# Shaping a minibinder against adenine phosphoribosyltransferase

The target is adenine phosphoribosyltransferase, the purine salvage enzyme that converts adenine to AMP.

Target sequence: MDFAPYIRDIEDFPTPGVVFKDITPLLKDPSAFQKAADALLGLVGNTKIDKVVGVDSRGFIFAPMLAEKLGAGFVTVRKSRKLPYKTISQSYDLEYGTGTLEIHTDAIEKGEKVLVHDDVLATGGTAQAVCKLVEKLGGEVVQCNFLIELTFLNGAEKIKGYRKEALLQF

The site includes a target strand running from V18 to D22, the loop before it around P14, and nonpolar surface formed by I23, V120, L150, F152 and F170. Target K79 and the L94–Y96 loop also take part.

The binder has 83 residues and meets this site mainly through two helices and two strands.

Starting binder: LSEEERARLRAELMRLMIRFYEKLEAKTDAGEENVFPPEMLEELREIVALARRAYAGEEFSARFAGAAGGYMFVWEVRVDPNQ

Computed backbone of the complex, before any changes:
């Protein structure tokens, strides 16, 4: 399906020389929303998936839908201090600082096959950190799965050891 | 511009776009409703100006994404070859 009609272009917003691409028409349209979920599912193929990991917070839009369709459990990865109970953490570098993500220690069992999903692959730091968390728990990352890849930012390089699939490339 | 100067400007543009994206993500994570305060708009204007220099005479488009008001959006920095 061509999703371009469901992406609204707003010229010179928020400043001249920039086009704002609003994807809310995709999310609000029942047909486009369902077809986007089906297309993301199609990227996974026939591999058995035990858990789908969604990343805080926008990765929580499609990740539970994918988990339900795959017959898999849904697992959250969140920013530091957002998850109660026992967690492990993984830090990643930013241009001027660090980010930290957490996962429950019991979220993934050793040998489980894991789909990592987020809305956007940008710089790749978040995605790489999630993959490391899954592997620390003994899971196998089968695929990193994204709605949007921002190819200019070259985030795929940070996850080049994993299969990466994105529905849309900008 | 020489090829070497153009390459330097394109590398600087990449660094500024990464930094801008990281700031935008931090504001989103903090739950800020206005992710385009004056300082963010000024950074974005600098990115546009640098893109126009780094890609002068060429068509260029690069995109970054963020969230505001609980939904996702993408921006495209576009260079008009006639400027």

Every structure and binding outcome here is computed from a model of the interface, not measured. Each round mutates the current lead, the best binder so far, and is compared with it.

## 1. A65Y/R78S

Where A65Y/R78S is made, predicted affinity is preserved. On binder strand 1, A65 touches only target V120, whereas tyrosine also reaches I23, R58, I148 and L150 and hydrogen-bonds to D119. On strand 2, serine loses arginine's salt bridge to target E11. A gain and a loss may cancel, or both may matter little. The starting binder remains the lead.

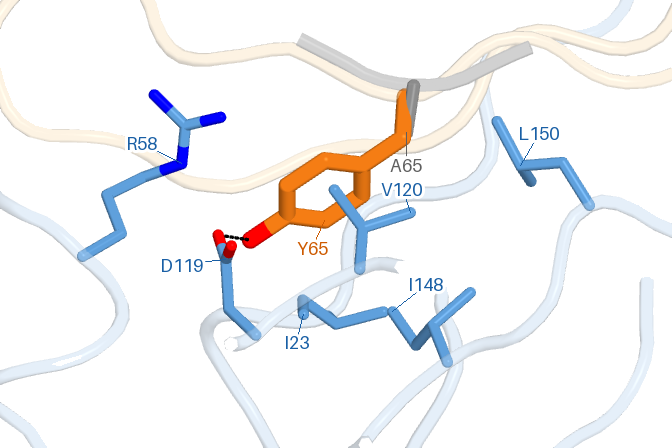
A65Y beside target I23, R58, D119 and V120, with the old side chain gray, the new one orange and target residues blue. Only one of the repeated predictions is pictured each time, with dashes for its possible hydrogen bonds; the description keeps to bonds found in a majority of the models.

## 2. F36W/R78M

For F36W/R78M, modelled affinity is essentially unaltered. Either ring at binder loop position 36 rests against target P14. Methionine at 78 gives up the salt bridge to target E11 but removes a positive charge near K21 and keeps the backbone bond to G17. That salt bridge again looks dispensable, and the lead is unchanged.

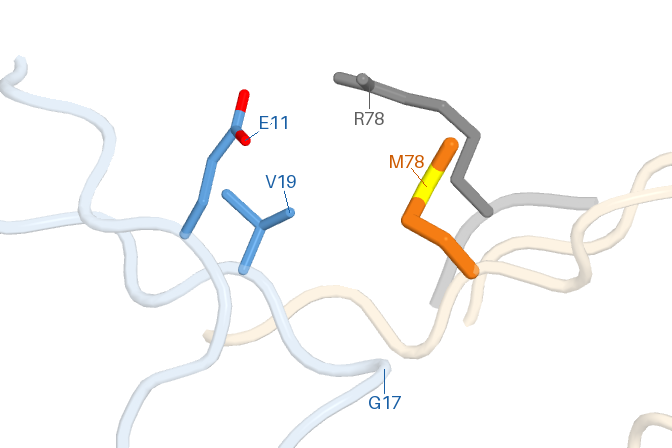
R78M with target E11, G17 and V19.

## 3. E22K/R63Y

Variant E22K/R63Y has higher predicted affinity than the current lead. On strand 1, tyrosine keeps the contact with target F170 while removing a positive charge beside K21, plausibly easing repulsion. On helix 1, lysine still touches target E95 but loses glutamate's hydrogen bond to that backbone and its contact with L94. The effects cannot be separated, and both mutations are carried forward.

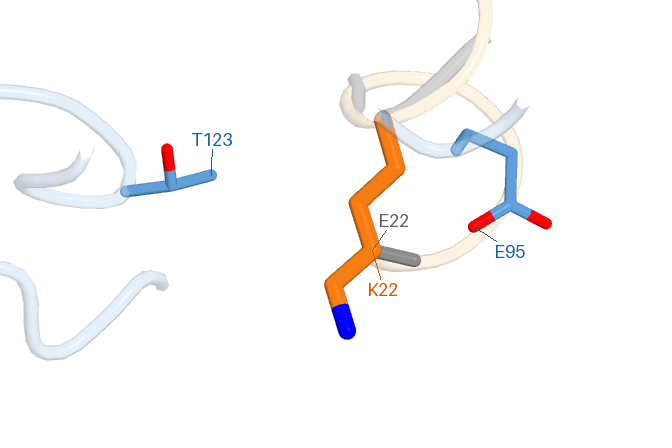
E22K near target E95 and T123, with the old binder laid onto the new pose.

## 4. K27E/R45S

With K27E/R45S, computed affinity slips. Binder K27, on helix 1, lies against target Y96 and shares a backbone hydrogen bond with it, while glutamate finds no steady partner. On helix 2, serine at 45 keeps the hydrogen bond to target T15 but lacks arginine's packing. Either loss could be responsible, and the pair is dropped.

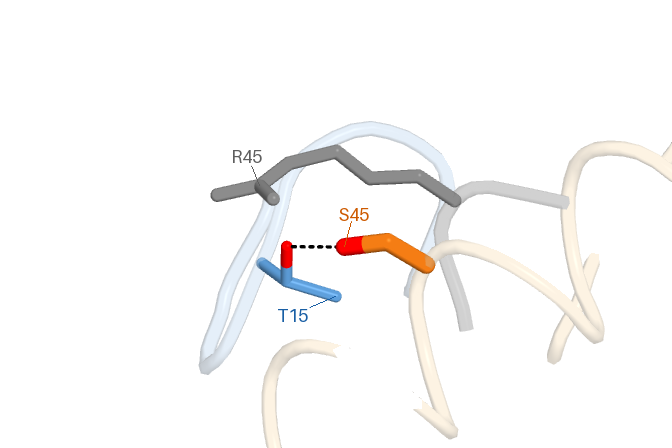
R45S beside target T15.

## 5. K22E/W75L

Predicted affinity for K22E/W75L is greatly improved. Glutamate returns to binder position 22, recovering target L94 and the hydrogen bond to the E95 backbone. On strand 2, leucine retains tryptophan's contacts with target V18 and F20 but no longer reaches P14. Binder F36 now also meets target F20, and binder D29 pairs with target K79. The restored bond and a better fit for the smaller side chain may both contribute. This variant becomes the lead.

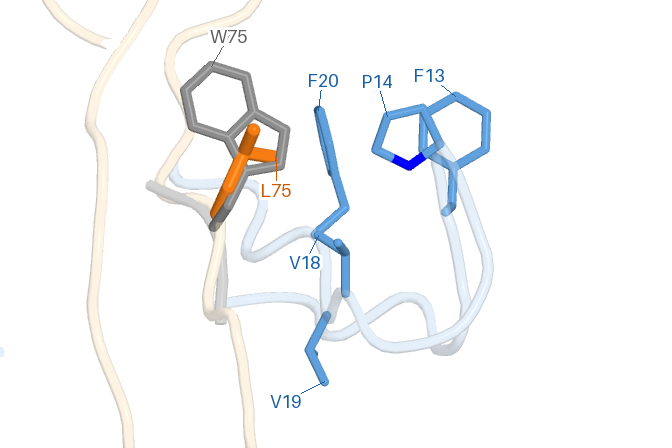
W75L among target F13, P14, V18, V19 and F20.

## 6. Y71R

Against the current lead, Y71R is expected to bind more tightly. Tyrosine at this strand 2 position leans on target T24, whereas arginine forms a salt bridge with target D22. The attraction appears to outweigh the nearby positive charge of target R8, although a new backbone hydrogen bond between binder M72 and target T24 may also help. Y71R is kept.

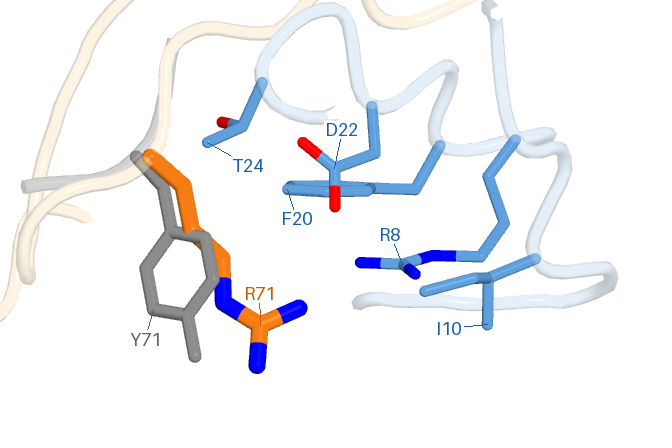
Y71R with target R8, F20, D22 and T24.

## 7. E76V

Where E76V is made, predicted affinity falls sharply. Valine preserves strand 2's backbone bond to target V19 and still touches K21, but it cannot form glutamate's salt bridge with that lysine. Because this is a single mutation, it strongly suggests that the negative charge matters. The lead keeps E76.

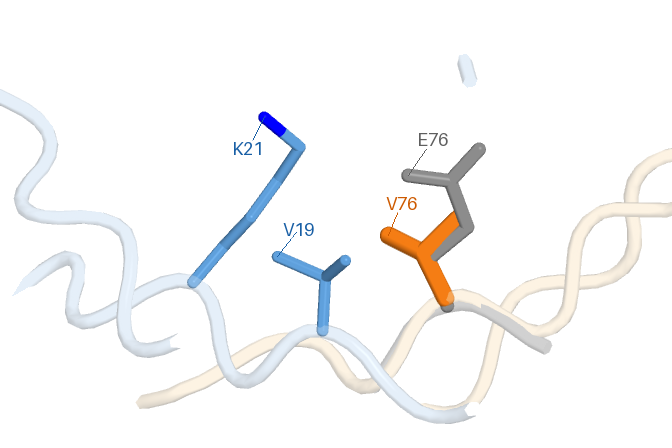
E76V opposite target V19 and K21.

## 8. G69D

Modelled affinity for G69D is about unaltered. Neither residue at this binder loop position holds a steady target contact. Binder R71 loses both its salt bridge to target D22 and its proximity to target R8, a caution against explaining round 6 by that bridge alone. G69D is not adopted.

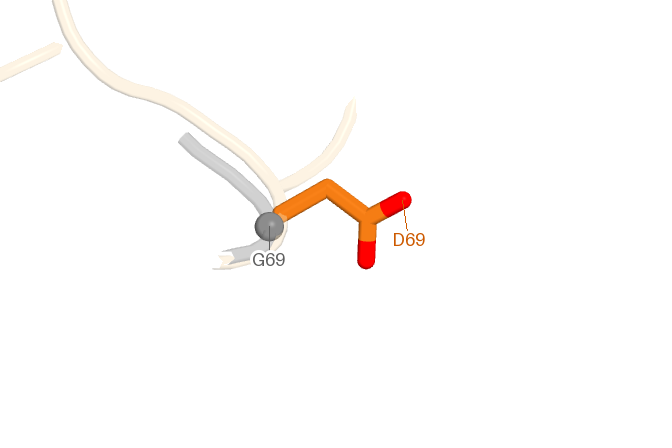
G69D, with no target residue close enough to draw.

## 9. E25T/F73V

Variant E25T/F73V has far lower predicted affinity than the current lead. On helix 1, position 25 only grazes the target, at T126 before and at R58 and K79 after. On strand 2, valine still meets target F20, though it presumably covers that ring less well than phenylalanine. Binder R19 and E22 also lose contact with target Y96. Neither mutation can be blamed alone, and both are discarded.

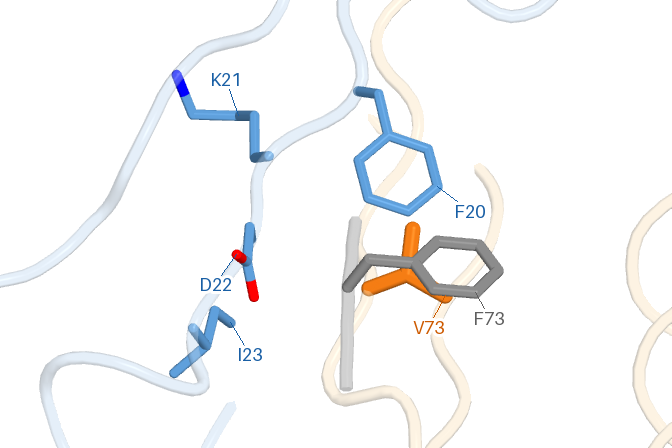
F73V alongside target F20, K21, D22 and I23.

## 10. K23L/V77Q

With K23L/V77Q, expected affinity drops. Leucine on helix 1 gains a contact with target Y96 that lysine lacks in this model. On strand 2, valine skims target G17 and V18, and glutamine only G17. The contacts do not explain the decline, though losing valine's preference for strands might. The lead stands.

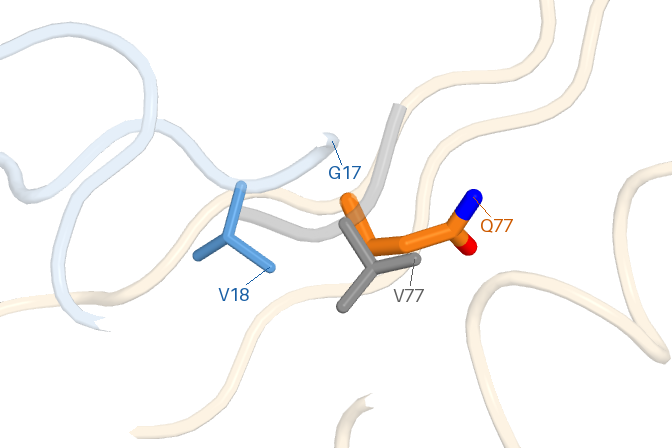
V77Q near target G17 and V18.

## 11. F64V

For F64V, computed affinity is improved. This strand 1 position hardly reaches the target: phenylalanine brushes L150, and valine L150 and L153. Elsewhere, binder L13 and M14 gain contact with target F152, and binder I18 with target T123. The smaller side chain may therefore act indirectly, letting helix 1 settle against the site. F64V joins the lead.

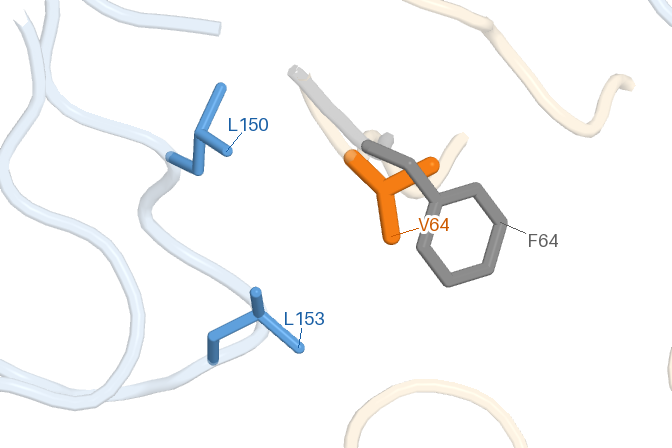
F64V near target L150 and L153.

## 12. M14Q/M72F

Variant M14Q/M72F is similar to the current lead in predicted affinity. Glutamine on helix 1 stays against target F152 and adds a hydrogen bond to its backbone. On strand 2, phenylalanine retains target I23 and D119, trades R58 for L27, V120 and I148, and extends the backbone pairing to T24. The added contacts bring no clear advantage, so neither mutation is kept.

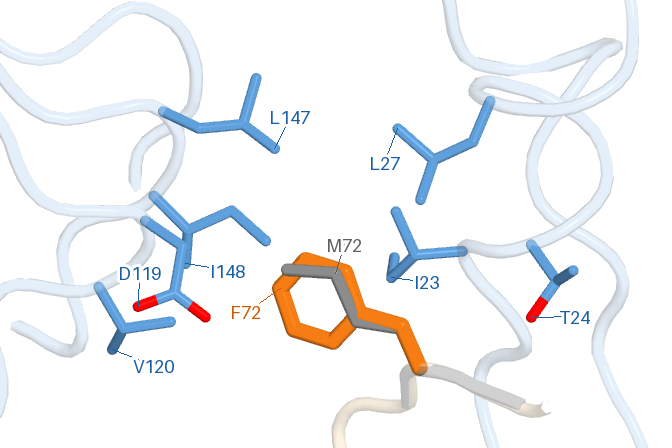
M72F among target I23, T24, L27, D119, V120 and I148.

## 13. M72Y

Where M72Y is made, modelled affinity holds steady. Tyrosine keeps methionine's target partners I23, R58 and D119, adds L27, and hydrogen-bonds to D119. The position seems to accept different large side chains, and the cost of stripping water from the hydroxyl may offset its new bond. The lead retains methionine.

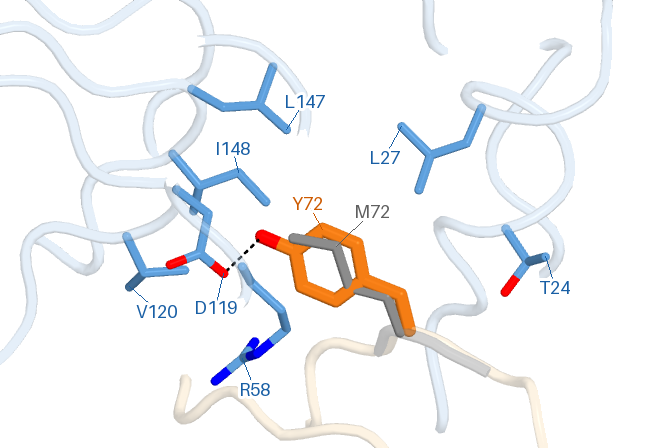
M72Y with target T24, L27, R58 and D119.

## 14. D29S

Predicted affinity for D29S is effectively unaltered. On helix 1, aspartate's salt bridge to target K79 becomes a hydrogen bond from serine. A neutral polar partner appears sufficient for this lysine. The lead keeps aspartate.

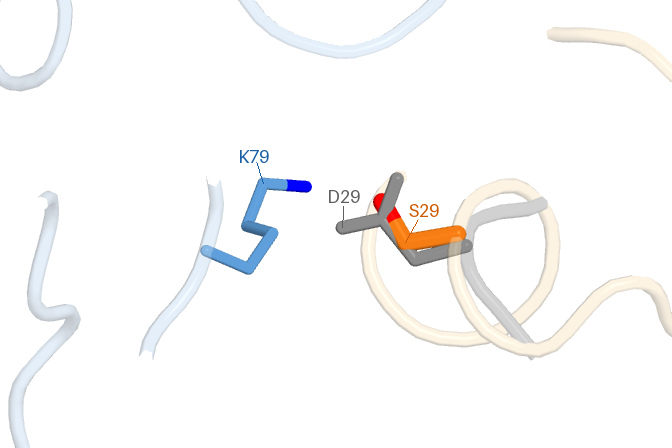
D29S facing target K79.

## 15. E22R/E76V

Compared with the current lead, E22R/E76V has far lower computed affinity. Arginine at 22 loses target L94 and the bond to the E95 backbone, and brings a positive charge near target K158. Valine at 76 again removes the salt bridge to target K21. Since E76V alone is very costly in round 7, arginine's share is uncertain. Both are dropped.

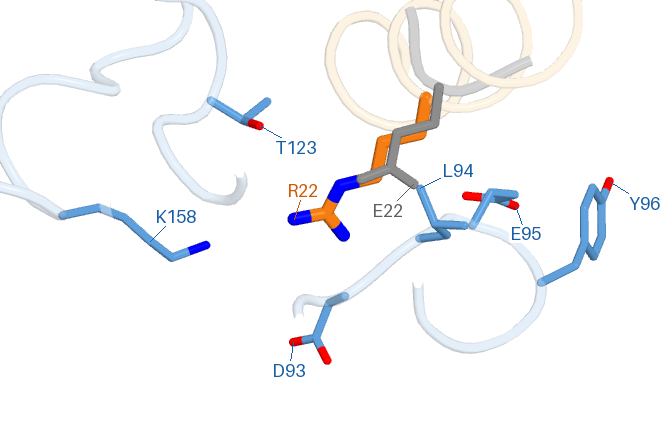
E22R near target L94, E95, Y96 and K158.

## 16. F73Y

With F73Y, predicted affinity declines. Both rings lie against target F20, so the direct contact offers no explanation. Binder M72 exchanges target R58 for L147, and binder K23 loses a contact it makes with target Y96 in the current lead. The hydroxyl may be poorly accommodated and shift the fit. Phenylalanine stays.

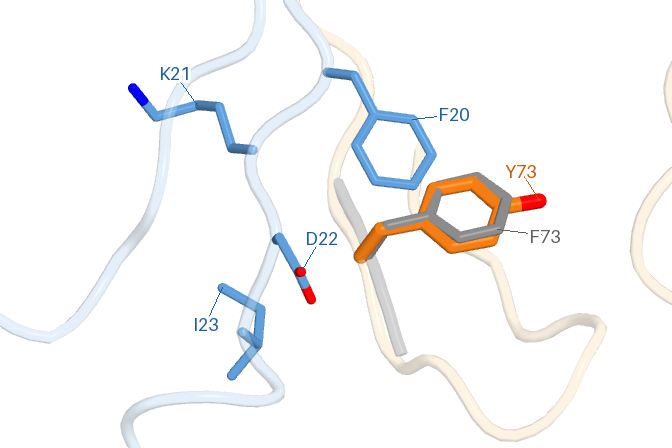
F73Y alongside target F20, K21, D22 and I23.

## 17. R71K

Expected affinity for R71K is about unchanged. Lysine maintains the salt bridge to target D22, remains near R8, and also touches F20. Either positive side chain seems to serve, and the lead keeps arginine.

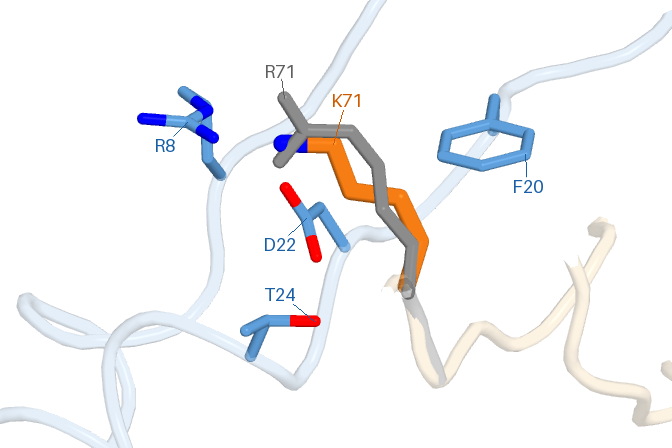
R71K with target R8, F20, D22 and T24.

## 18. L44Y/V74T

Variant L44Y/V74T has much lower predicted affinity than the current lead. On strand 2, threonine keeps the backbone bond to target K21 but loses valine's packing against K21, I23, L150 and F170. The two side chains are similar in shape, so polarity is a plausible cause. On helix 2, tyrosine at 44 exchanges target P14 and T15 for V18, and binder R45 and V48 lose packing on the same target loop. Either mutation could drive the loss, and neither is kept.

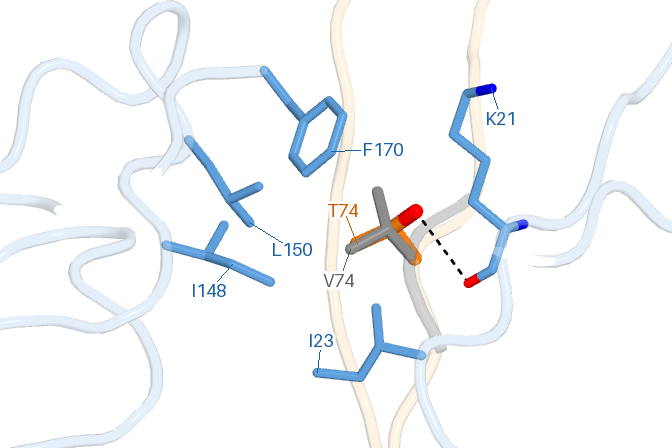
V74T among target K21, I23, I148, L150 and F170.

## The final design

The best design is the lead from round 11, which carries R63Y/F64V/Y71R/W75L and has its original glutamate at position 22. Its predicted affinity is far higher than the starting binder's, and its interface is modelled with confidence.

Final binder: LSEEERARLRAELMRLMIRFYEKLEAKTDAGEENVFPPEMLEELREIVALARRAYAGEEFSAYVAGAAGGRMFVLEVRVDPNQ

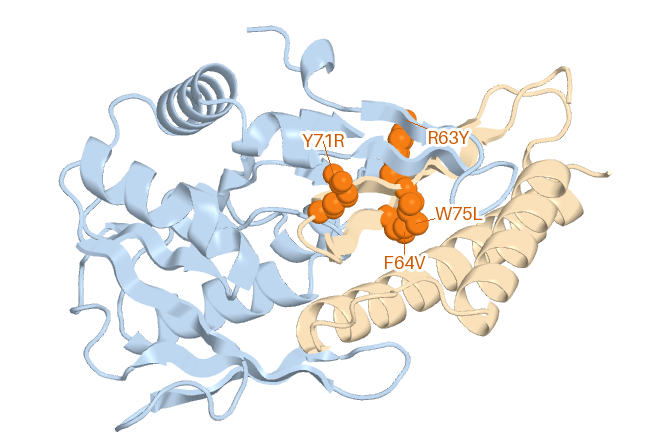
The final complex, with the target pale blue, the binder pale orange and side chains that differ from the start as orange spheres.

## What this target wants

The predictions favor a binder strand that pairs with the target's backbone, with binder positions 72, 74, 76 and 78 bonding to target I23, K21, V19 and G17. Charges along it should complement the target: glutamate at 76 for target K21, and arginine or lysine at 71 for target D22. Between them, the preferred side chains are phenylalanine at 73 and, on evidence from paired mutations, valine at 74 and leucine at 75. Position 72 accepts methionine or an aromatic ring.

Around this strand, the favored binder covers target F152 with L13, M14, M17, F60 and A62, and target P14 with F36, L41 and L44. It has a compact valine at 64, an uncharged tyrosine at 63 beside target K21 and F170, and glutamate at 22 to bond with the target E95 backbone, though the last two are never tested alone. Binder positions 29, 65, 69 and 78 appear more tolerant.

The predictions argue most directly against replacing the acid at binder position 76 with valine or adding a hydroxyl at 73. Paired mutations also cast doubt on a polar residue at 74, a small one at 73 and a bulky one at 44. Extra contacts alone, as at 65 and 72, do not ensure higher predicted affinity.